# Fitting a minibinder to ribosomal protein bS6

A lone tryptophan marks the binding site on bS6, a small ribosomal subunit protein from Nitrospinaceae. It sits on a β-sheet where hydrophobic side chains mix with charged ones, and loops and a helix complete the site.

The target sequence: MRHYQTVIILKPDLDEGHVDQAVEKLNELLEKCDGKDTRLEKWGKKRLAYRIKKNKFGYYLNWFHTCDPSRIADFEKELQLYDLVIKYMVIRLEEKDLDRLLKPIEETAAEEASGEGTEKAGESSDKKEPENKEQEKKEPEKKEESPASA

The starting design, a 91-residue minibinder: MSLFDRIKKIFRELLKHFRELKGDDDTEIIRELPKLFAQMAPLLKEMGADDLANALKDYLESGKYTRVRIADYLFRIKDYIEEVEEKRRKQ

Backbone model:
């Protein structure tokens, strides 16, 4: 068993309910490959730096999980076949990474803004989805979403 | 060491620092990852990957570094590395 960080980009036209269904499917695919979920972070809908499968936006997941190294290739095949996943990258973690990544994150100095921003900006990030506005306003990002306005 | 070997080495360093990120205000995002992208860009240009090299250069000049954007460029570099490796297996 090894620990992995899998970054996933989902199709952008999913509401939060459909994202939750996609996460359930991703967990099923992982379990099919004898892996276990550790922690999944929803980074939300973000503008892509380049088009991926004709999309300008994507929904990002940052996913920490286990999987046997002999099964990780099967898991990657499952991700490749899942039509809601437009991009993925599986990164093997080292022992030194586990201590930092699995500890409770207590550094919340700007976290109230990001946590609160996530709840309100999560629901209201849709009103910030004017792609050109991100580039024009140089949006003073609320940390919850990093509009690459530059 | 070949240009491609240097690119792969820098990519492994990028992944190492990326795995350590806890948030967008992490010091690693502000300092180390942009430095590694800056080392990568001219090597990519020498390899003929001008579009990716220019995109990295524009990103560095933007000054707006986030985990999401870093991941996007990691995806592009990974795709490039795999493309080059596939071409070399066909010889």
């Amino acid at each position: 068993m090894r620990h992995y960080q899998t970054v996933i980009i989902l199709k952008p036209d999913l509401d939060e309910g459909h994202v939750d269904q996609a996460v359930e499917k991703l967990n099923e695919l992982l379990e099919k490959c004898d892996g276990k979920d550790t922690r999944l972070e929803k980074w939300g809908k973000k503008r892509l730096a380049y088009r991926i499968k004709k999309n300008k936006f994507g929904y990002y997941l940052n996913w920490f999980h286990t999987c046997d190294p002999s099964r990780i290739a099967d898991f990657e095949k499952e991700l490749q076949l899942y039509d809601l996943v437009i991009k993925y990258m599986v990164i093997r973690l080292e022992e030194k990474d586990l201590d930092r990544l699995l500890k409770p994150i207590e550094e919340t100095a700007a976290e109230e803004a990001s946590g609160e921003g996530t709840e309100k900006a999560g629901e209201s990030s849709d009103k910030k989805e004017p792609e050109n506005k991100e580039q024009e306003k140089k949006e003073p990002e609320k940390k919850e979403e990093s509009p690459a306005s530059a | 060491m070949s240009l491609f070997d240097r690119i792969k080495k820098i990519f492994r360093e990028l992944l190492k620092h990326f795995r350590e990120l806890k948030g967008d205000d992490d010091t690693e995002i502000i300092r180390e990852l942009p430095k590694l992208f800056a080392q990568m860009a001219p090597l990519l240009k020498e390899m003929g990957a001008d579009d990716l090299a220019n995109a990295l250069k524009d990103y560095l000049e933007s000054g707006k570094y986030t985990r999401v954007r870093i991941a996007d460029y990691l995806f592009r570099i990974k795709d490039y590395i795999e493309e080059v490796e596939e071409k070399r297996r066909k010889q």

Nothing here was measured at the bench: both the structures and the effects on binding are computed predictions.

The binder met the target with two helices. Helix 1 lay against the target's Val7 and Ile91 and reached its charged Glu94, Asp97 and Arg100. Helix 4 touched the target's Trp43, the loop around Ala49 and the strand carrying Met89. Each mutant was made from, and compared with, the best design so far, called the template.

Mutant 1. Arg69→Lys with Arg76→Gln: a worse binder, by prediction. On helix 4, Arg69 had hydrogen-bonded to the backbone of the target's Arg47 and rested on Ala49. Lysine kept the charge but found no lasting contact, while Gln76 still lay against the target's Tyr50. Arginine's reach and hydrogen bonding may have been missed at position 69, though either mutation could have contributed.

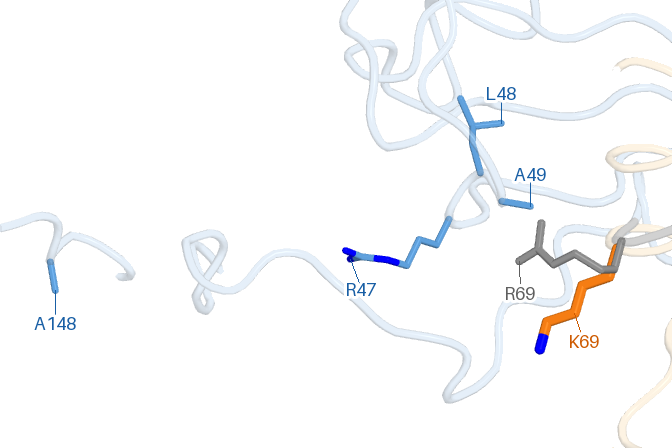
Arg69→Lys, with the old side chain in gray, the new one in orange and target residues, including Arg47, Leu48 and Ala49, in blue. These views use one predicted model apiece and draw its polar contacts as dashes; only those that persist from model to model count as bonds in the text.

Mutant 2. Between the template and the mutant carrying Phe18→Ile and Arg76→Asn, the better predicted binder was the template, by far. Phe18, on helix 1, had spanned the target's Val7 and Ile91, but the smaller isoleucine reached only Ile91. Asn76 stayed on the target's Tyr50. The binder shifted, gaining contacts with that loop but losing the salt bridge from its Glu20 to the target's Arg100. Poorer coverage of the sheet is one plausible cause.

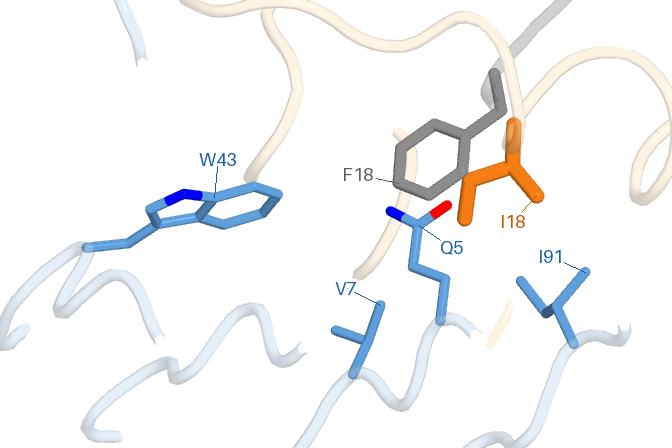
Phe18→Ile beside the target's Gln5, Val7, Trp43 and Ile91.

Mutant 3. Binding was modelled for Arg69→Ile with Asp72→Glu, and the pair hurt it badly. Ile69 lost arginine's hold on the target loop. Asp72, a turn along helix 4, had hydrogen-bonded to both the target's Ala49 backbone and Tyr60, and glutamate kept only the first bond. Its extra carbon may have placed the carboxylate too far out to serve both.

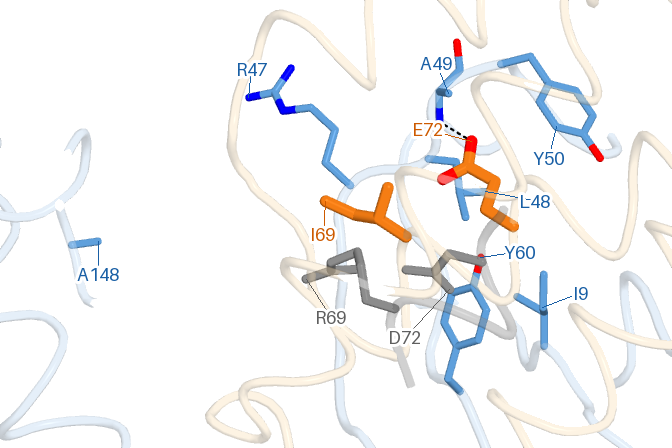
Arg69→Ile and Asp72→Glu with the target's Arg47 to Tyr50, Ile9 and Tyr60.

Mutant 4. Arg69→Ala was predicted to make the binder looser than the template. Alanine lost the contacts with the target's Arg47 backbone and Ala49, and the binder moved, bringing its Leu15 onto the target's Met89. This single mutation showed that Arg69 mattered in the model, probably because it could hold a loop that lysine, isoleucine and alanine all let go.

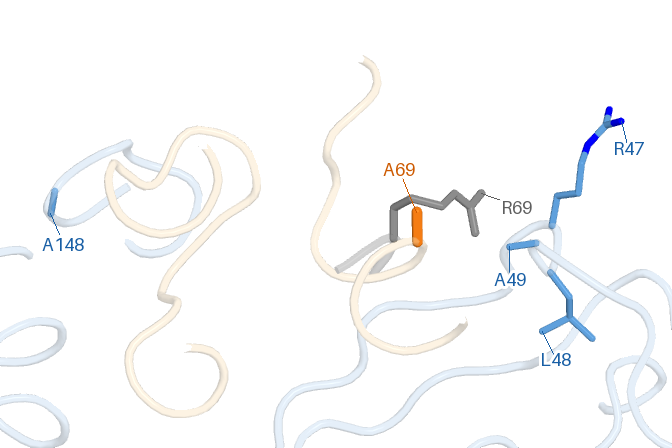
Arg69→Ala near the target's Arg47, Leu48 and Ala49.

Mutant 5. Lys16→Arg was expected to make binding neither stronger nor weaker. Lys16, on helix 1, had no regular partner, whereas arginine came near the target's Lys96, another positive charge. The binder shifted and its Glu20 lost the salt bridge to the target's Arg100, with no evident net cost.

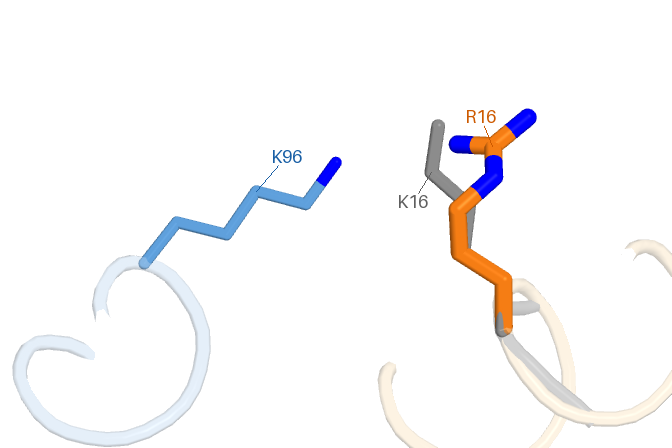
Lys16→Arg near the target's Lys96, with the old binder overlaid on the new pose.

Mutant 6. The prediction for Arg67→Trp with Leu74→Phe placed it far below the template. On helix 4, Arg67 had formed a salt bridge with the target's Glu41 and leaned on Trp43, while Leu74 touched the target's Met89. The mutant could not be placed reliably, so its contacts are unknown. Two bulky rings may have crowded the interface.

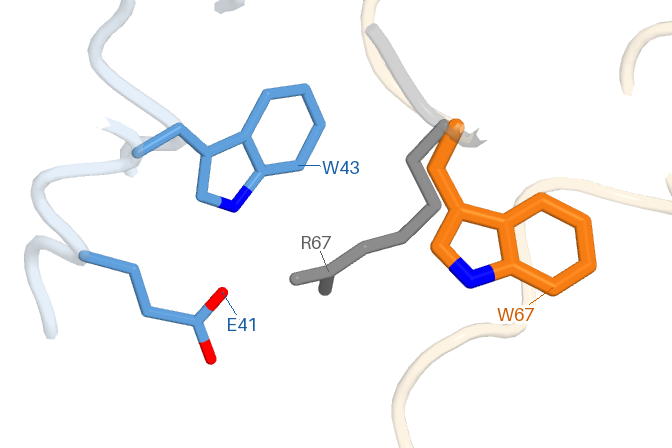
Arg67→Trp overlaid on the earlier pose, beside the target's Glu41 and Trp43.

Mutant 7. Val68→Ser: a better predicted binder, and the new template. This helix 4 position touched the target's Trp43, Lys46 and Tyr60 both before and after, so the contacts do not explain the gain. The binder did shift, and a smaller, polar side chain may have let it settle more comfortably among those large neighbours.

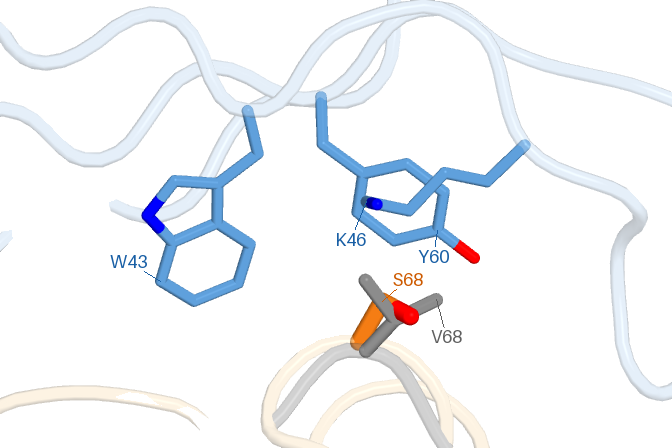
Val68→Ser among the target's Trp43, Lys46 and Tyr60, with the old binder overlaid on the new pose.

Mutant 8. Between the template and the mutant with Lys16→Glu and Thr27→Ser, neither was predicted to bind better. Lys16 now sat near the target's Lys96, and glutamate turned that like-charge pairing into a salt bridge. Position 27, on helix 2, stayed out of steady contact. Exposed salt bridges compete with water, which may be why the pair brought no gain.

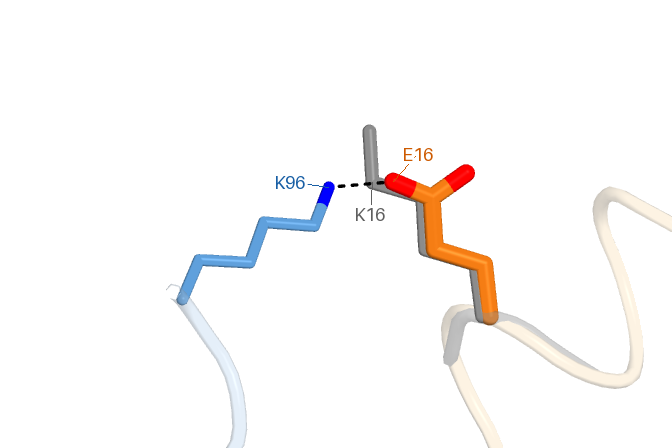
Lys16→Glu next to the target's Lys96.

Mutant 9. Binding was computed for Phe75→Ile, which neither helped nor hurt. From helix 4, the phenylalanine had touched the target's Val7, Ile9, Lys87, Tyr88 and Met89. Isoleucine gave up Val7 and Ile9 but kept the rest, suggesting that a hydrophobic side chain could serve here without an aromatic ring.

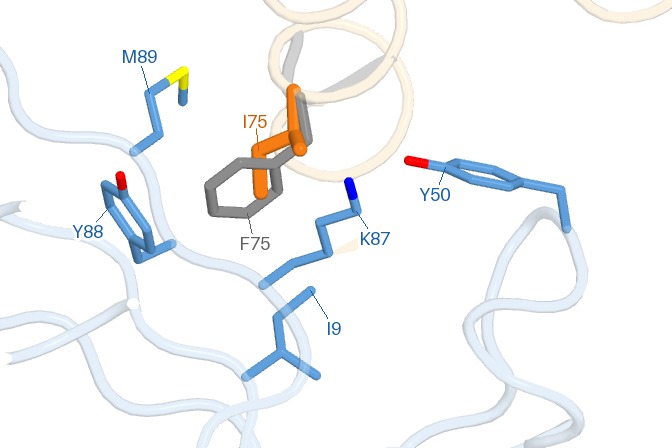
Phe75→Ile with the target's Ile9, Tyr50 and Lys87 to Met89, the old binder overlaid on the new pose.

Mutant 10. Glu20→Phe with Arg76→Ile likely made a looser binder, according to the model. Glu20, on helix 1, had sat near the target's like-charged Asp97, and phenylalanine instead lay against Arg100 and Leu101. Ile76 still touched the target's Tyr50. However, the binder moved, breaking salt bridges from its Arg19 and Arg67 to the target's Glu94 and Glu41. Those losses may have outweighed the new packing.

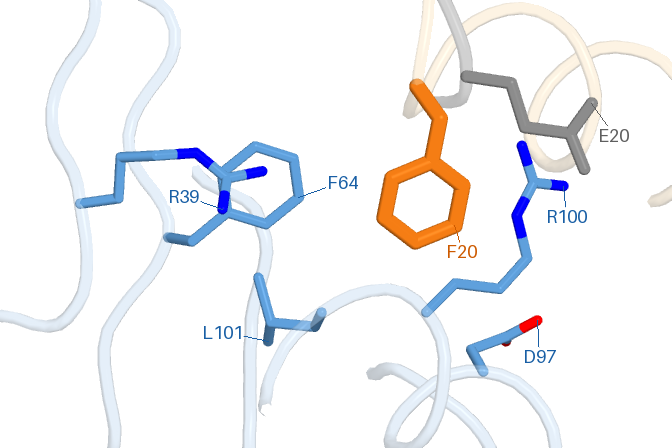
Glu20→Phe near the target's Asp97, Arg100 and Leu101, with the old binder overlaid on the new pose.

Mutant 11. Modelling put Arg67→Pro with Ala71→Lys far below the template. No dependable arrangement of the complex emerged. Arg67 had engaged the target's Glu41 and Trp43, while Ala71 only grazed the target's Val7. Proline may have disturbed helix 4, and lysine may have forced a long, charged side chain against hydrophobic surface, but their effects could not be separated.

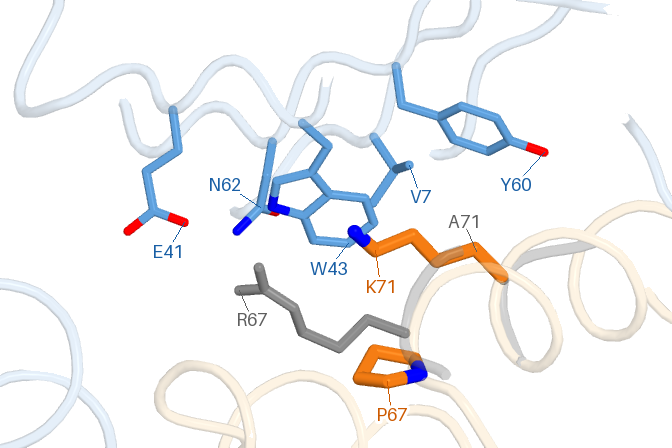
Arg67→Pro and Ala71→Lys overlaid on the earlier pose, with the target's Val7, Glu41, Trp43, Tyr60 and Asn62.

Mutant 12. Leu15→Tyr with Lys57→Arg: a far worse binder in the prediction. Leu15, on helix 1, had rested on the target's Ile91, and tyrosine reached Met89 as well. Yet the binder shifted and its Ser68 left the target's Trp43. Position 57, on helix 3, had no stable contact either way, so the larger, more polar tyrosine is the likelier, though unproven, cause.

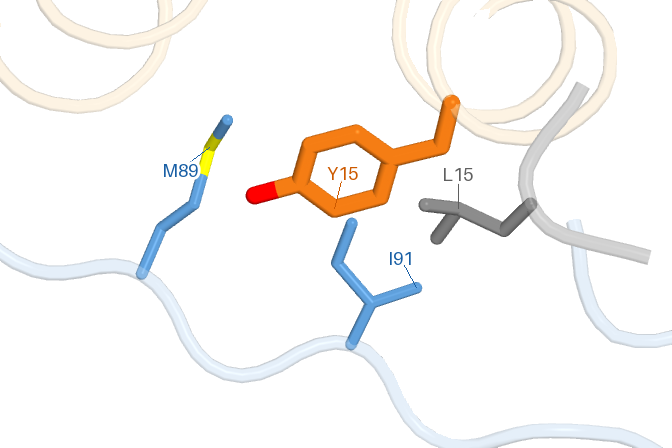
Leu15→Tyr beside the target's Met89 and Ile91.

Mutant 13. Of the template and the mutant with Ser68→Pro and Leu74→Ala, the template was predicted to bind much better. Pro68 kept the target's Lys46 and Tyr60 but lost Trp43, and Ala74 scarcely reached the target's Met89, where leucine had packed. The binder moved and its Arg67 salt bridge broke. A constrained backbone, thinner hydrophobic packing or both could be responsible.

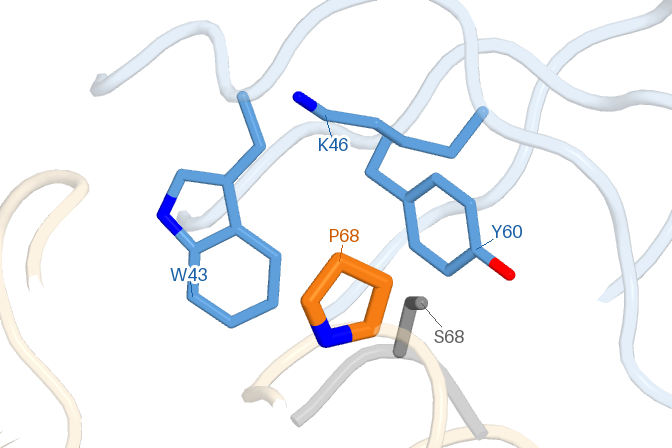
Ser68→Pro among the target's Trp43, Lys46 and Tyr60.

Mutant 14. Binding was modelled for Arg19→Ser with Phe75→Met, and the pair helped, so both joined Ser68 in the template. Arg19, on helix 1, had lain across the target's Ile91 and Leu93 and formed salt bridges with Glu94 and Asp97. In the shifted complex, serine instead hydrogen-bonded to the target's Gln5 and touched Leu101, which the binder's Glu20 now also reached. Flexible Met75 kept all of phenylalanine's partners. The smaller Ser19 may have let helix 1 reseat, but neither mutation was tested alone.

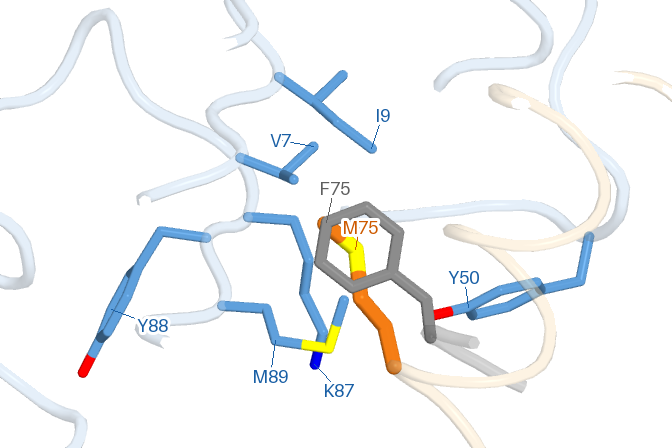
Phe75→Met with the target's Val7, Ile9, Tyr50 and Lys87 to Met89.

Mutant 15. There was reason to expect that Glu20→Phe with Asp72→Gly made binding weaker. Phe20 lay against the target's Asp97, Arg100 and Leu101 but could not keep glutamate's salt bridge to Arg100. Gly72 gave up the hydrogen bonds to the target's Ala49 and Tyr60 and only brushed that surface. Both mutations removed polar contacts, so either could have mattered.

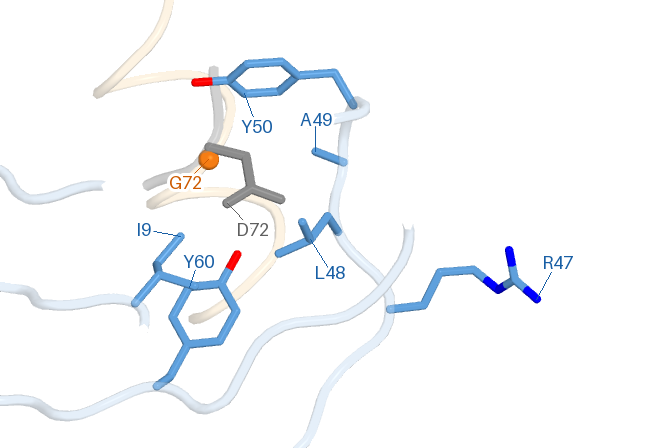
Asp72→Gly with the target's Ile9, Arg47 to Tyr50 and Tyr60.

Mutant 16. The prediction for Gly63→Lys placed it level with the template. This binder loop position made no lasting contact with either residue in place, which probably explains the tolerance. Elsewhere, the binder's Lys22 came near the target's Arg39 without apparent penalty.

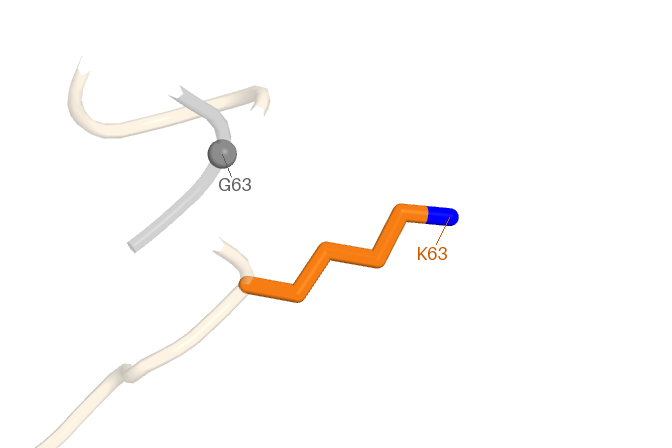
Gly63→Lys, with no target residue close enough to draw.

Mutant 17. Asp72→Gly on its own: a worse predicted binder. The hydrogen bonds to the target's Ala49 and Tyr60 vanished again, and the binder's Ser19 left the target's Leu101. A new bond from the binder's Ser68 backbone to Tyr60 evidently did not compensate. This mutation could therefore account for the decline in mutant 15, and together with mutant 3 it suggests that the site suits a carboxylate of aspartate's length.

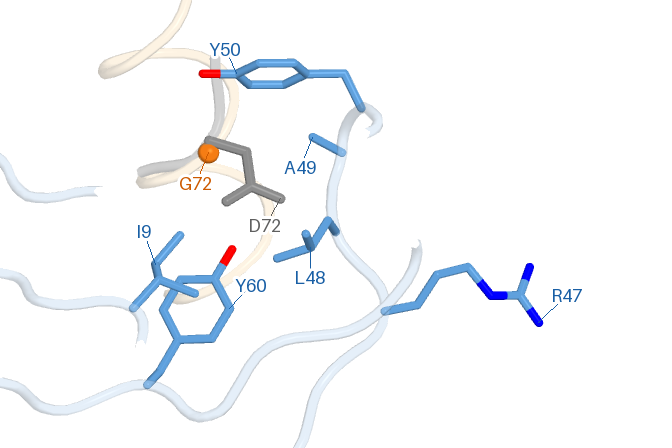
Asp72→Gly beside the target's Ala49, Tyr50, Tyr60 and their neighbours.

Mutant 18. Between the template and the Glu20→Asp mutant, the prediction favored neither. The shorter aspartate kept the salt bridge to the target's Arg100, while losing both the packing against Arg100 and Leu101 and the closeness to like-charged Asp97. The binder shifted, and these changes were perhaps minor or offset one another.

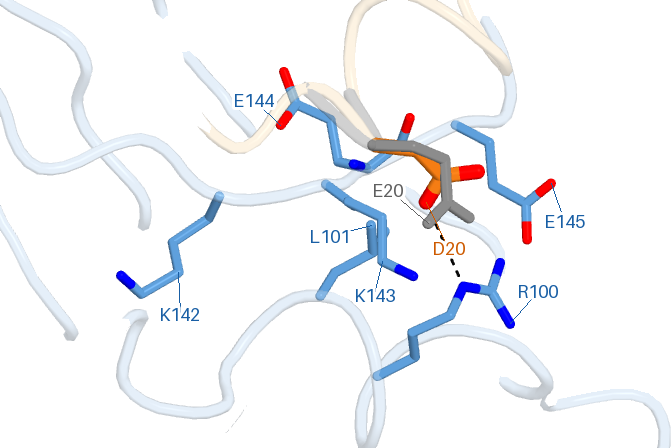
Glu20→Asp near the target's Arg100 and Leu101, with the old binder overlaid on the new pose.

The best design was mutant 14, carrying Arg19→Ser, Val68→Ser and Phe75→Met. It was predicted to bind far better than the starting design, with a confidently modelled interface.

Its sequence: MSLFDRIKKIFRELLKHFSELKGDDDTEIIRELPKLFAQMAPLLKEMGADDLANALKDYLESGKYTRSRIADYLMRIKDYIEEVEEKRRKQ

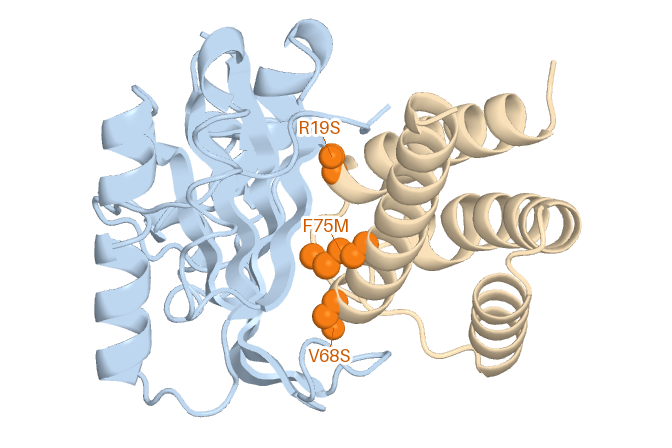
The whole final complex, with the target in pale blue, the binder in pale orange and the side chains that differ from the start as orange spheres.

For this target, the predictions favor a binder that holds the loop around Ala49 with well-placed hydrogen bonds. The clearest evidence was for the binder's Arg69 and Asp72, since replacing either alone weakened predicted binding. In the final model, Arg69 bonded to the target's backbone at Leu48, and Asp72 to the Ala49 backbone and Tyr60.

Over the sheet, they favor hydrophobic side chains of fitting size: Leu15 and Phe18 on the target's Ile91, and Leu74 and Met75 on its Met89. Position 75 also accepted phenylalanine or isoleucine, while support for the other three came only from paired mutations. Near the target's Trp43, they favor serine over valine at binder position 68 and, less certainly, keeping Arg67. A small polar residue at 19, facing the target's Gln5, did well in combination with Met75.

The changes to avoid are those that strip the hydrogen bonds at binder positions 69 and 72. The paired mutants also argue for caution with proline in helix 4, larger rings at 15, 67 or 74, lysine at 71 and smaller side chains at 18 or 74. Adjusting charged residues at 16 and 20 brought no predicted gain, so good fit appears to matter more here than additional salt bridges.